Biochemist: The target is a Tudor domain-containing protein.

Target sequence: MQAMIPLNELKPGDWVMAKYEEETKQGSIVQVDHEAKQACVAFEENDTEYWYEPQDLSPIPLDEAQLLKLQFTLQNGNTPNGKLYVKGPFSIIWYAPGHHPQLILHYRDESRQLGEAIMVHQLQNHYHGMTNYSLA

Starting binder: SDEEIIREFERRFKRRGGKVSVESIRRQVRNYREQKEKRKGLPGAKEIFAARKRRTLLNIRFYYRHADDEDKEEIAEIIEEFEAED

Backbone model:
Amino acid sequence: MQAMIPLNELKPGDWVMAKYEEETKQGSIVQVDHEAKQACVAFEENDTEYWYEPQDLSPIPLDEAQLLKLQFTLQNGNTPNGKLYVKGPFSIIWYAPGHHPQLILHYRDESRQLGEAIMVHQLQNHYHGMTNYSLA
Amino acid sequence: SDEEIIREFERRFKRRGGKVSVESIRRQVRNYREQKEKRKGLPGAKEIFAARKRRTLLNIRFYYRHADDEDKEEIAEIIEEFEAED
């Protein structure tokens, strides 16, 4: 059940799952140490920081609940075979499973078409790359 | 810089309602010790873990300042013990 996140995919602010108090909980990356090959995670419940090896971190699958948690809103409108989620000038068209593309990300003059479902941290990274702002 | 680190701790602490958990502090120290032991002998380990220890102490001292009197006593013991180890 352990999915490993390549360390080079992690940036400060990215959401991950890690073991805390005998439970797997969501935390945020504080920093990445490429020399030690570890990532520091902070949990919102108590603000303490913990270092993890990549095999001890799990990605969060992107779904509608996560989009709402990231403060996207579903737009009423006709998007054939998909749903349109927006956060300011950034938008996501989310298509049904099996559709190609699976996601279209759009910001101003830039679009990215993604052929498969992505993880929350990957969306956060796309958002930062396209807007130069942090999603969370 | 230490000032930037402390500002980050202040921002997170304020966002979460300002609670301190001594048990979480003990877990943070234990995590440091475990990761240091795993990396013992690797190139640069001394410098890496010196920096981590400094950041960890800044974090624990930050919580000491915000803790109630009972917790302050326990956190002070944690700090004293942690500072003394290599």

Structural biologist: Every structure and outcome here is a prediction, not an experimental measurement.

Biochemist: Tell me what R16->A + Q35->E in the binder does to predicted affinity.

Structural biologist: Lowers it sharply, leaving no reliable pose. Binder R16, in helix 1, hydrogen-bonds to target E44's backbone and rests against D47, beyond alanine's reach. Binder Q35, in helix 2, hydrogen-bonds to target Q38, and glutamate brings negative charge to an acidic surface. Either loss could matter. We keep the starting binder as the parent sequence.

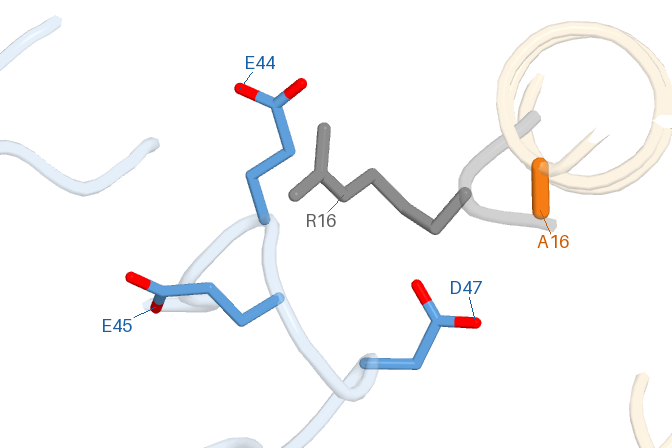
R16->A near target E44, E45 and D47, with the old side chain gray, the new one orange and target residues blue. Each close-up shows one of several predicted models, with close polar atoms joined by dashes; a bond that most other predictions lack is treated as absent in the text.

Biochemist: If R27->A + N59->Q were the only difference from the parent sequence, would predicted binding remain the same?

Structural biologist: No, it would increase, so both mutations carry forward. In helix 2, binder position 27 gives up a salt bridge to target E21 and most contact with Y50. In helix 3, N59 only grazes the target, whereas the longer glutamine hydrogen-bonds to target D47's backbone and lies against E49. That reach may help, though the mutations' effects cannot be separated.

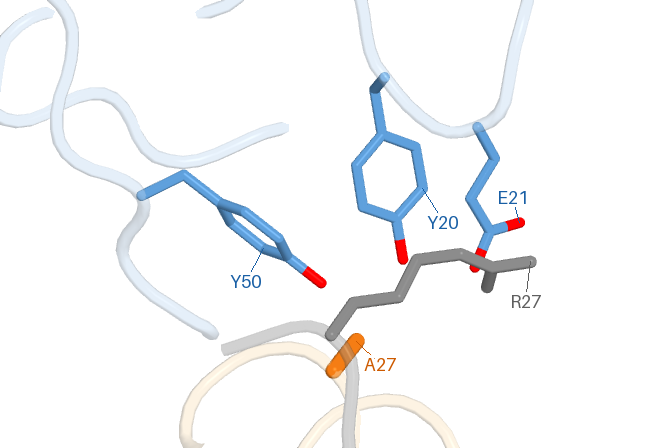
R27->A near target Y20, E21 and Y50.

Biochemist: By your best estimate, does Q35->W + R52->L strengthen, weaken or preserve binding?

Structural biologist: Weakens it greatly, by this estimate, with no dependable pose. Binder R52, in helix 3, forms a salt bridge with target D33, hydrogen-bonds to Q38 and leans on W51. Leucine supplies neither polar interaction, and bulky tryptophan replaces binder Q35, another partner of target Q38.

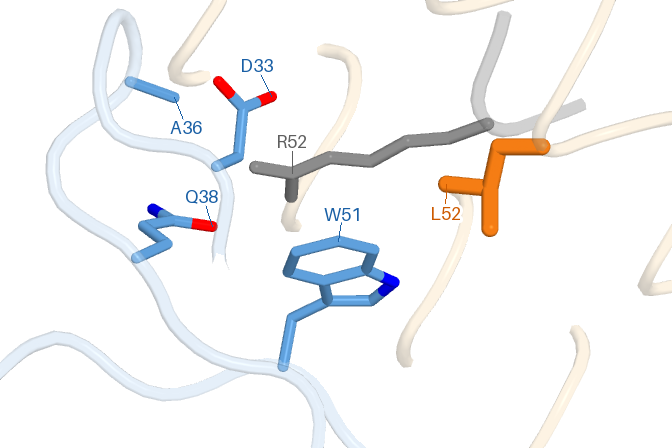
R52->L near target D33, A36, Q38 and W51.

Biochemist: What does S24->G + Y63->K do to predicted affinity?

Structural biologist: Raises it, and both join the parent sequence. Glycine in helix 2 gives up serine's hydrogen bond to target N46, but binder S21, in a loop, settles against that residue. In helix 3, lysine keeps tyrosine's hydrogen bond to target D47's backbone and adds a positive charge that plausibly suits this acidic patch.

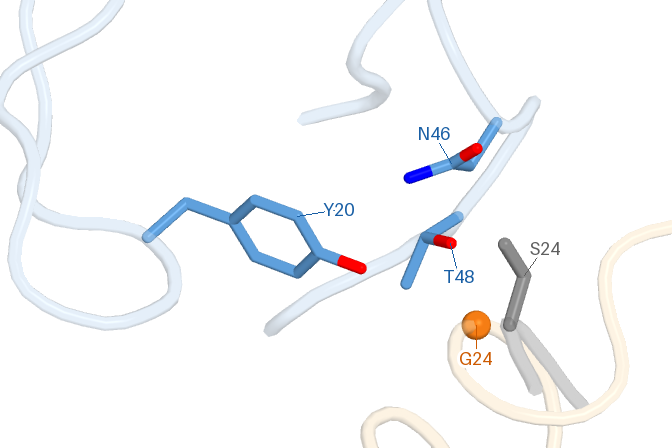
S24->G near target Y20, N46 and T48.

Biochemist: With R12->L + Q59->F, would predicted binding stay the same?

Structural biologist: No, it would fall steeply. Binder R12, in helix 1, forms salt bridges with target D47 and E49, while leucine makes no lasting contact. Phenylalanine at binder position 59 loses the hydrogen bond to target D47's backbone. Hydrophobic groups seem poor partners for these carboxylates.

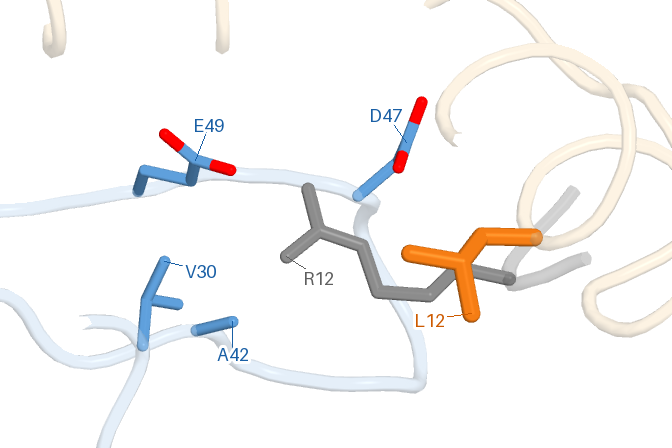
R12->L near target V30, A42, D47 and E49.

Biochemist: What is your estimate for F9->L + R39->E?

Structural biologist: Weaker binding, by this estimate. Binder position 9, in helix 1, only brushes the target either way. Binder R39, in helix 2, hydrogen-bonds to target A36's backbone and sits against A36 and Q38. Glutamate loses those contacts and approaches target E53, so repulsion may contribute.

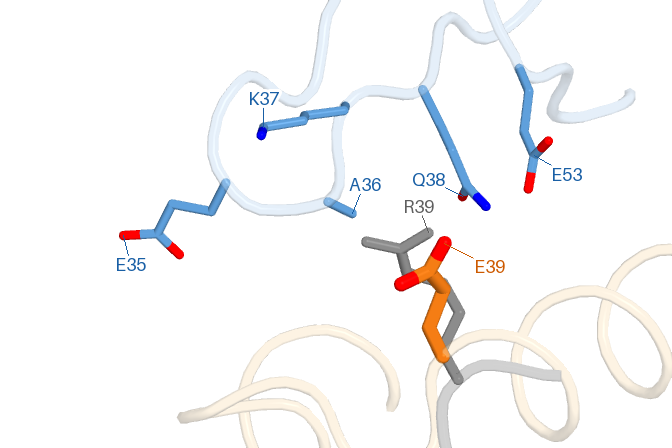
R39->E near target E35, A36, K37, Q38 and E53.

Biochemist: Tell me what N31->W + R39->T does to predicted affinity.

Structural biologist: Lowers it a great deal. Tryptophan in helix 2 still meets target Y50 but loses asparagine's hydrogen bond to target W51's backbone. Threonine at binder position 39 appears too short to hold the target. Both mutations remove a backbone hydrogen bond, and either may be costly.

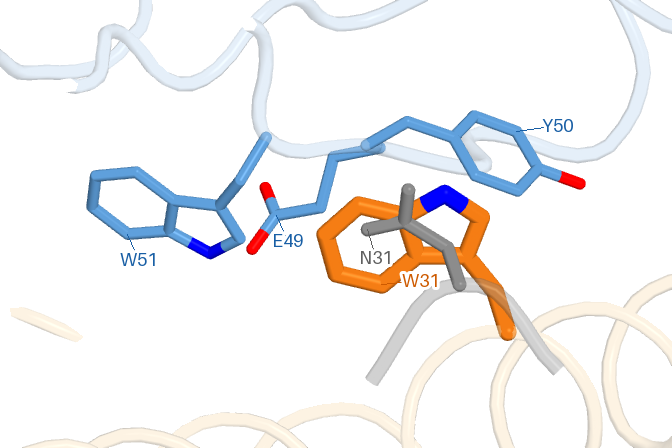
N31->W near target E49, Y50 and W51.

Biochemist: If F9->Y were the only change, would predicted binding remain the same?

Structural biologist: No, it would decrease. Tyrosine adds just a hydroxyl and makes firmer contact with target D47. Binder Q59 shifts its hydrogen bond from that residue's backbone to target E49. These contacts do not clearly explain the drop.

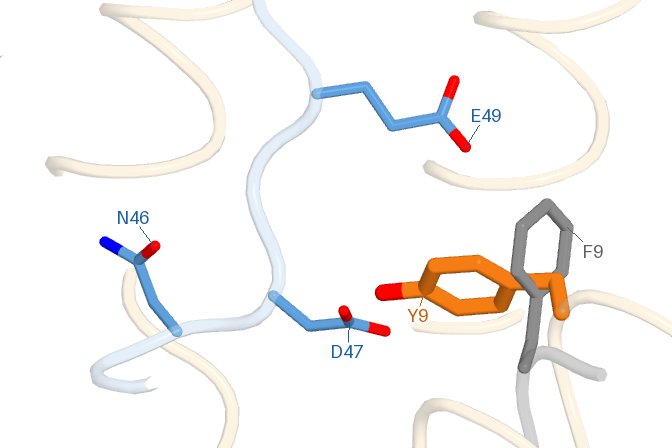
F9->Y near target N46, D47 and E49.

Biochemist: Would you estimate that F13->L strengthens, weakens or preserves binding?

Structural biologist: Strengthens it, by this estimate, and L13 enters the parent sequence. Neither side chain at this helix 1 position steadily touches the target, so the effect is probably indirect. Binder K63 gains a salt bridge to target D47, S21 a hydrogen bond to target N46, and Q35 contact with target W51. Binder Q59 loses its bond to target D47's backbone, so that bond appears dispensable.

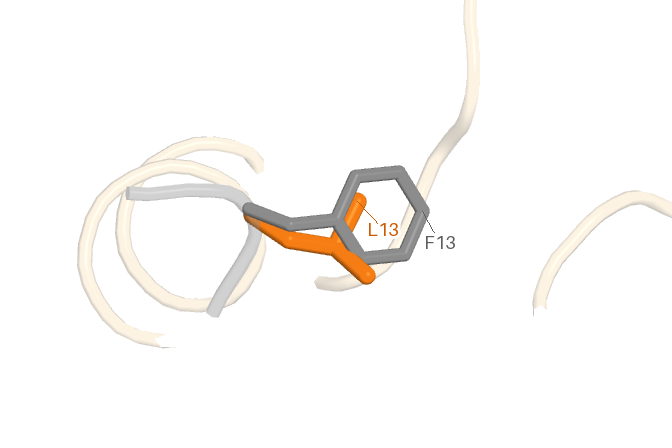
F13->L, with no target residue close enough to be drawn.

Biochemist: What does R39->Y + R52->W do to predicted affinity?

Structural biologist: Lowers it drastically, and no trustworthy pose emerges. The binder gives up the arginines that engage target A36's backbone and D33. Aromatic rings offer surface area but no positive charge, and probably cannot reproduce the hydrogen-bond geometry.

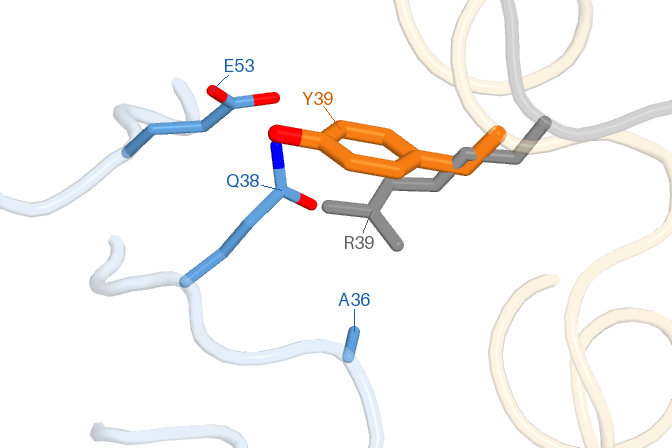
R39->Y, laid onto the parent sequence's pose, near target A36, Q38 and E53.

Biochemist: Would predicted binding be unchanged with A27->D + R52->W?

Structural biologist: No, it would be far weaker. Binder W52 lies against target W51 and hydrogen-bonds to E49, but arginine's links to target D33 and Q38 are gone. Aspartate at binder position 27 loses alanine's contact with target Y50 and adds negative charge. Binder R12 also loses its salt bridge to target D47, suggesting a wider disturbance.

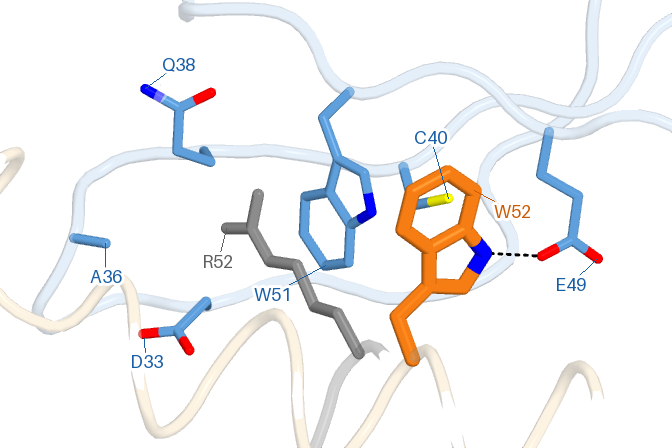
R52->W near target D33, A36, Q38, C40, E49 and W51.

Biochemist: And your best estimate for E8->T + F9->W?

Structural biologist: Much weaker binding, by this estimate. Threonine removes a helix 1 negative charge near target E49, and tryptophan hydrogen-bonds to that glutamate. Both sound favorable, so the direct contacts do not explain the result. Elsewhere, binder R12 stops packing against target E49 and S21 loses its hydrogen bond to target N46.

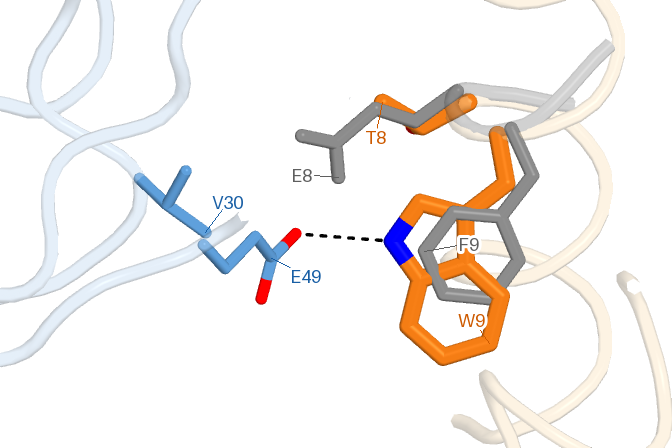
F9->W and E8->T near target V30 and E49.

Biochemist: Tell me what I48->K + R52->W does to predicted affinity.

Structural biologist: Lowers it severely, with no credible pose. Binder I48, in helix 3, nestles against target E35 and A36. Lysine might complement the glutamate, but it replaces a branched hydrophobic surface, and the binder again lacks R52's salt bridge to target D33.

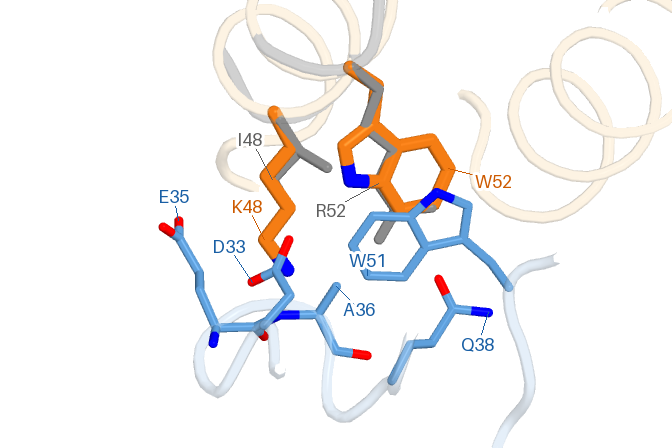
R52->W and I48->K, laid onto the parent sequence's pose, near target D33, E35, A36, Q38 and W51.

Biochemist: If only E8->N + E23->D differed, would predicted binding remain the same?

Structural biologist: No, it would drop substantially. Binder E23, in helix 2, merely skims target N46, and neither replacement holds a contact. Binder R12 loses its salt bridge to target D47, and S21 lets go of target N46. Asparagine and aspartate favor helices less than glutamate does, which might unsettle those neighbors.

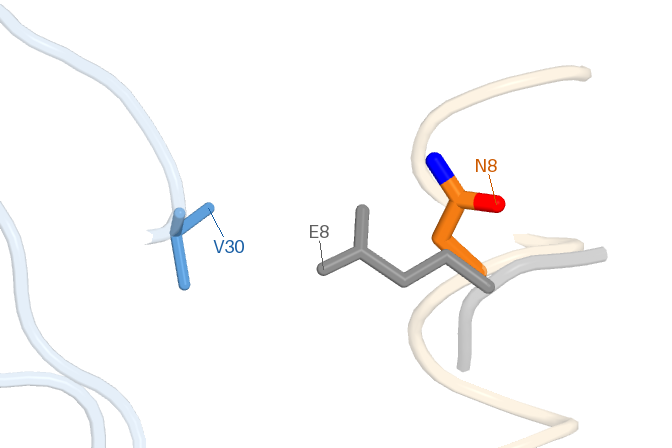
E8->N near target V30.

Biochemist: By your estimate, does E8->I + R52->D strengthen, weaken or preserve binding?

Structural biologist: Weakens it greatly, by this estimate, and the pose becomes uncertain. Isoleucine removes the binder's negative charge near target E49, but aspartate puts one where R52 pairs with target D33. Repulsion there is plausible, though this round does not isolate it.

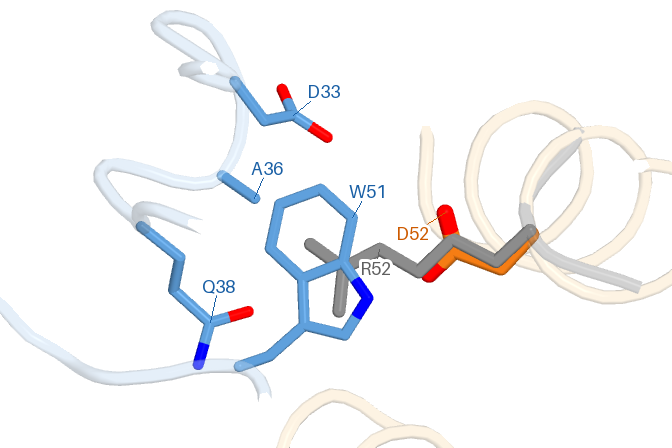
R52->D, laid onto the parent sequence's pose, near target D33, A36, Q38 and W51.

Biochemist: What does N31->Q + E74->K do to predicted affinity?

Structural biologist: Raises it, and both are kept. Glutamine retains the amide, the contact with target Y50 and the hydrogen bond to target W51's backbone. Nearby, binder Q28 gains a hydrogen bond to target E49's backbone. Position 74, in helix 4, has no steady target contact, though lysine may improve overall charge complementarity. Either mutation could be responsible.

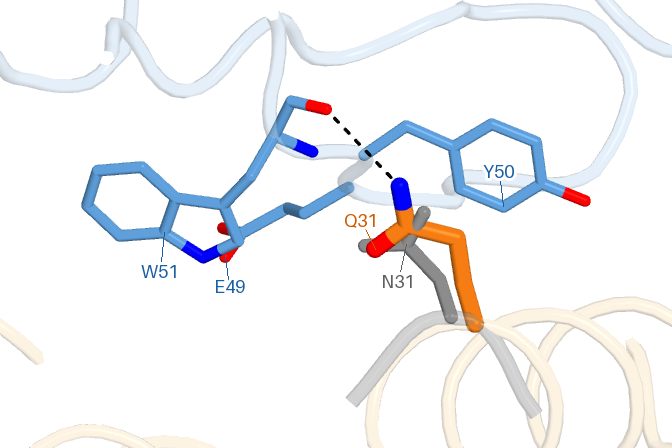
N31->Q near target E49, Y50 and W51.

Biochemist: Which design comes out best overall?

Structural biologist: The one carrying F13->L + S24->G + R27->A + N31->Q + N59->Q + Y63->K + E74->K. It is predicted to bind far better than the start, with a confidently modelled interface.

Final binder: SDEEIIREFERRLKRRGGKVSVEGIRAQVRQYREQKEKRKGLPGAKEIFAARKRRTLLQIRFKYRHADDEDKEKIAEIIEEFEAED

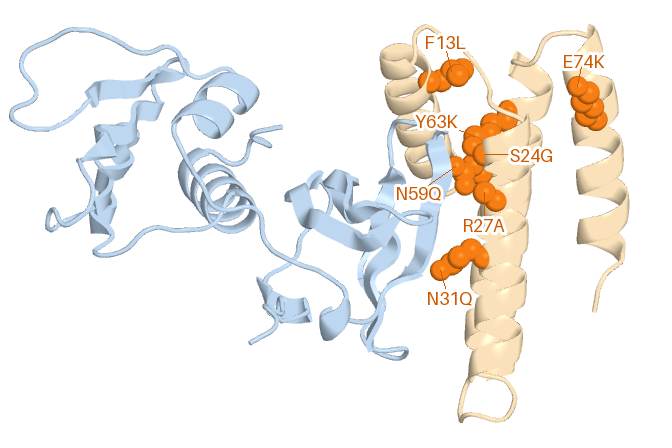
The whole final complex, with the target pale blue, the binder pale orange and side chains that differ from the start as orange spheres.

Biochemist: So what does this target want from a binder?

Structural biologist: The predictions favor long, positively charged side chains facing its acidic residues. Binder R12, R55 and K63 cover target D47 and E49, while binder K38 and R39 meet target E53. Binder R52 joins target D33, Q38 and W51, and every design replacing it fares far worse, though always with a second mutation.

They also favor hydrogen bonds to the target's backbone, from binder R16 to E44, Q28 to E49, Q31 to W51 and R39 to A36. Polar binder S21 and Q35 serve target N46 and Q38, and hydrophobic binder I48 covers target A36. Small residues are tolerated at binder positions 24 and 27, and leucine is preferred to phenylalanine at 13.

The predictions argue against swapping the arginines at binder positions 12, 16, 39 and 52 for neutral or acidic residues, and against adding aromatic bulk at the interface. They also favor leaving binder F9 and, less certainly, E8 alone, although their direct contacts look unpromising.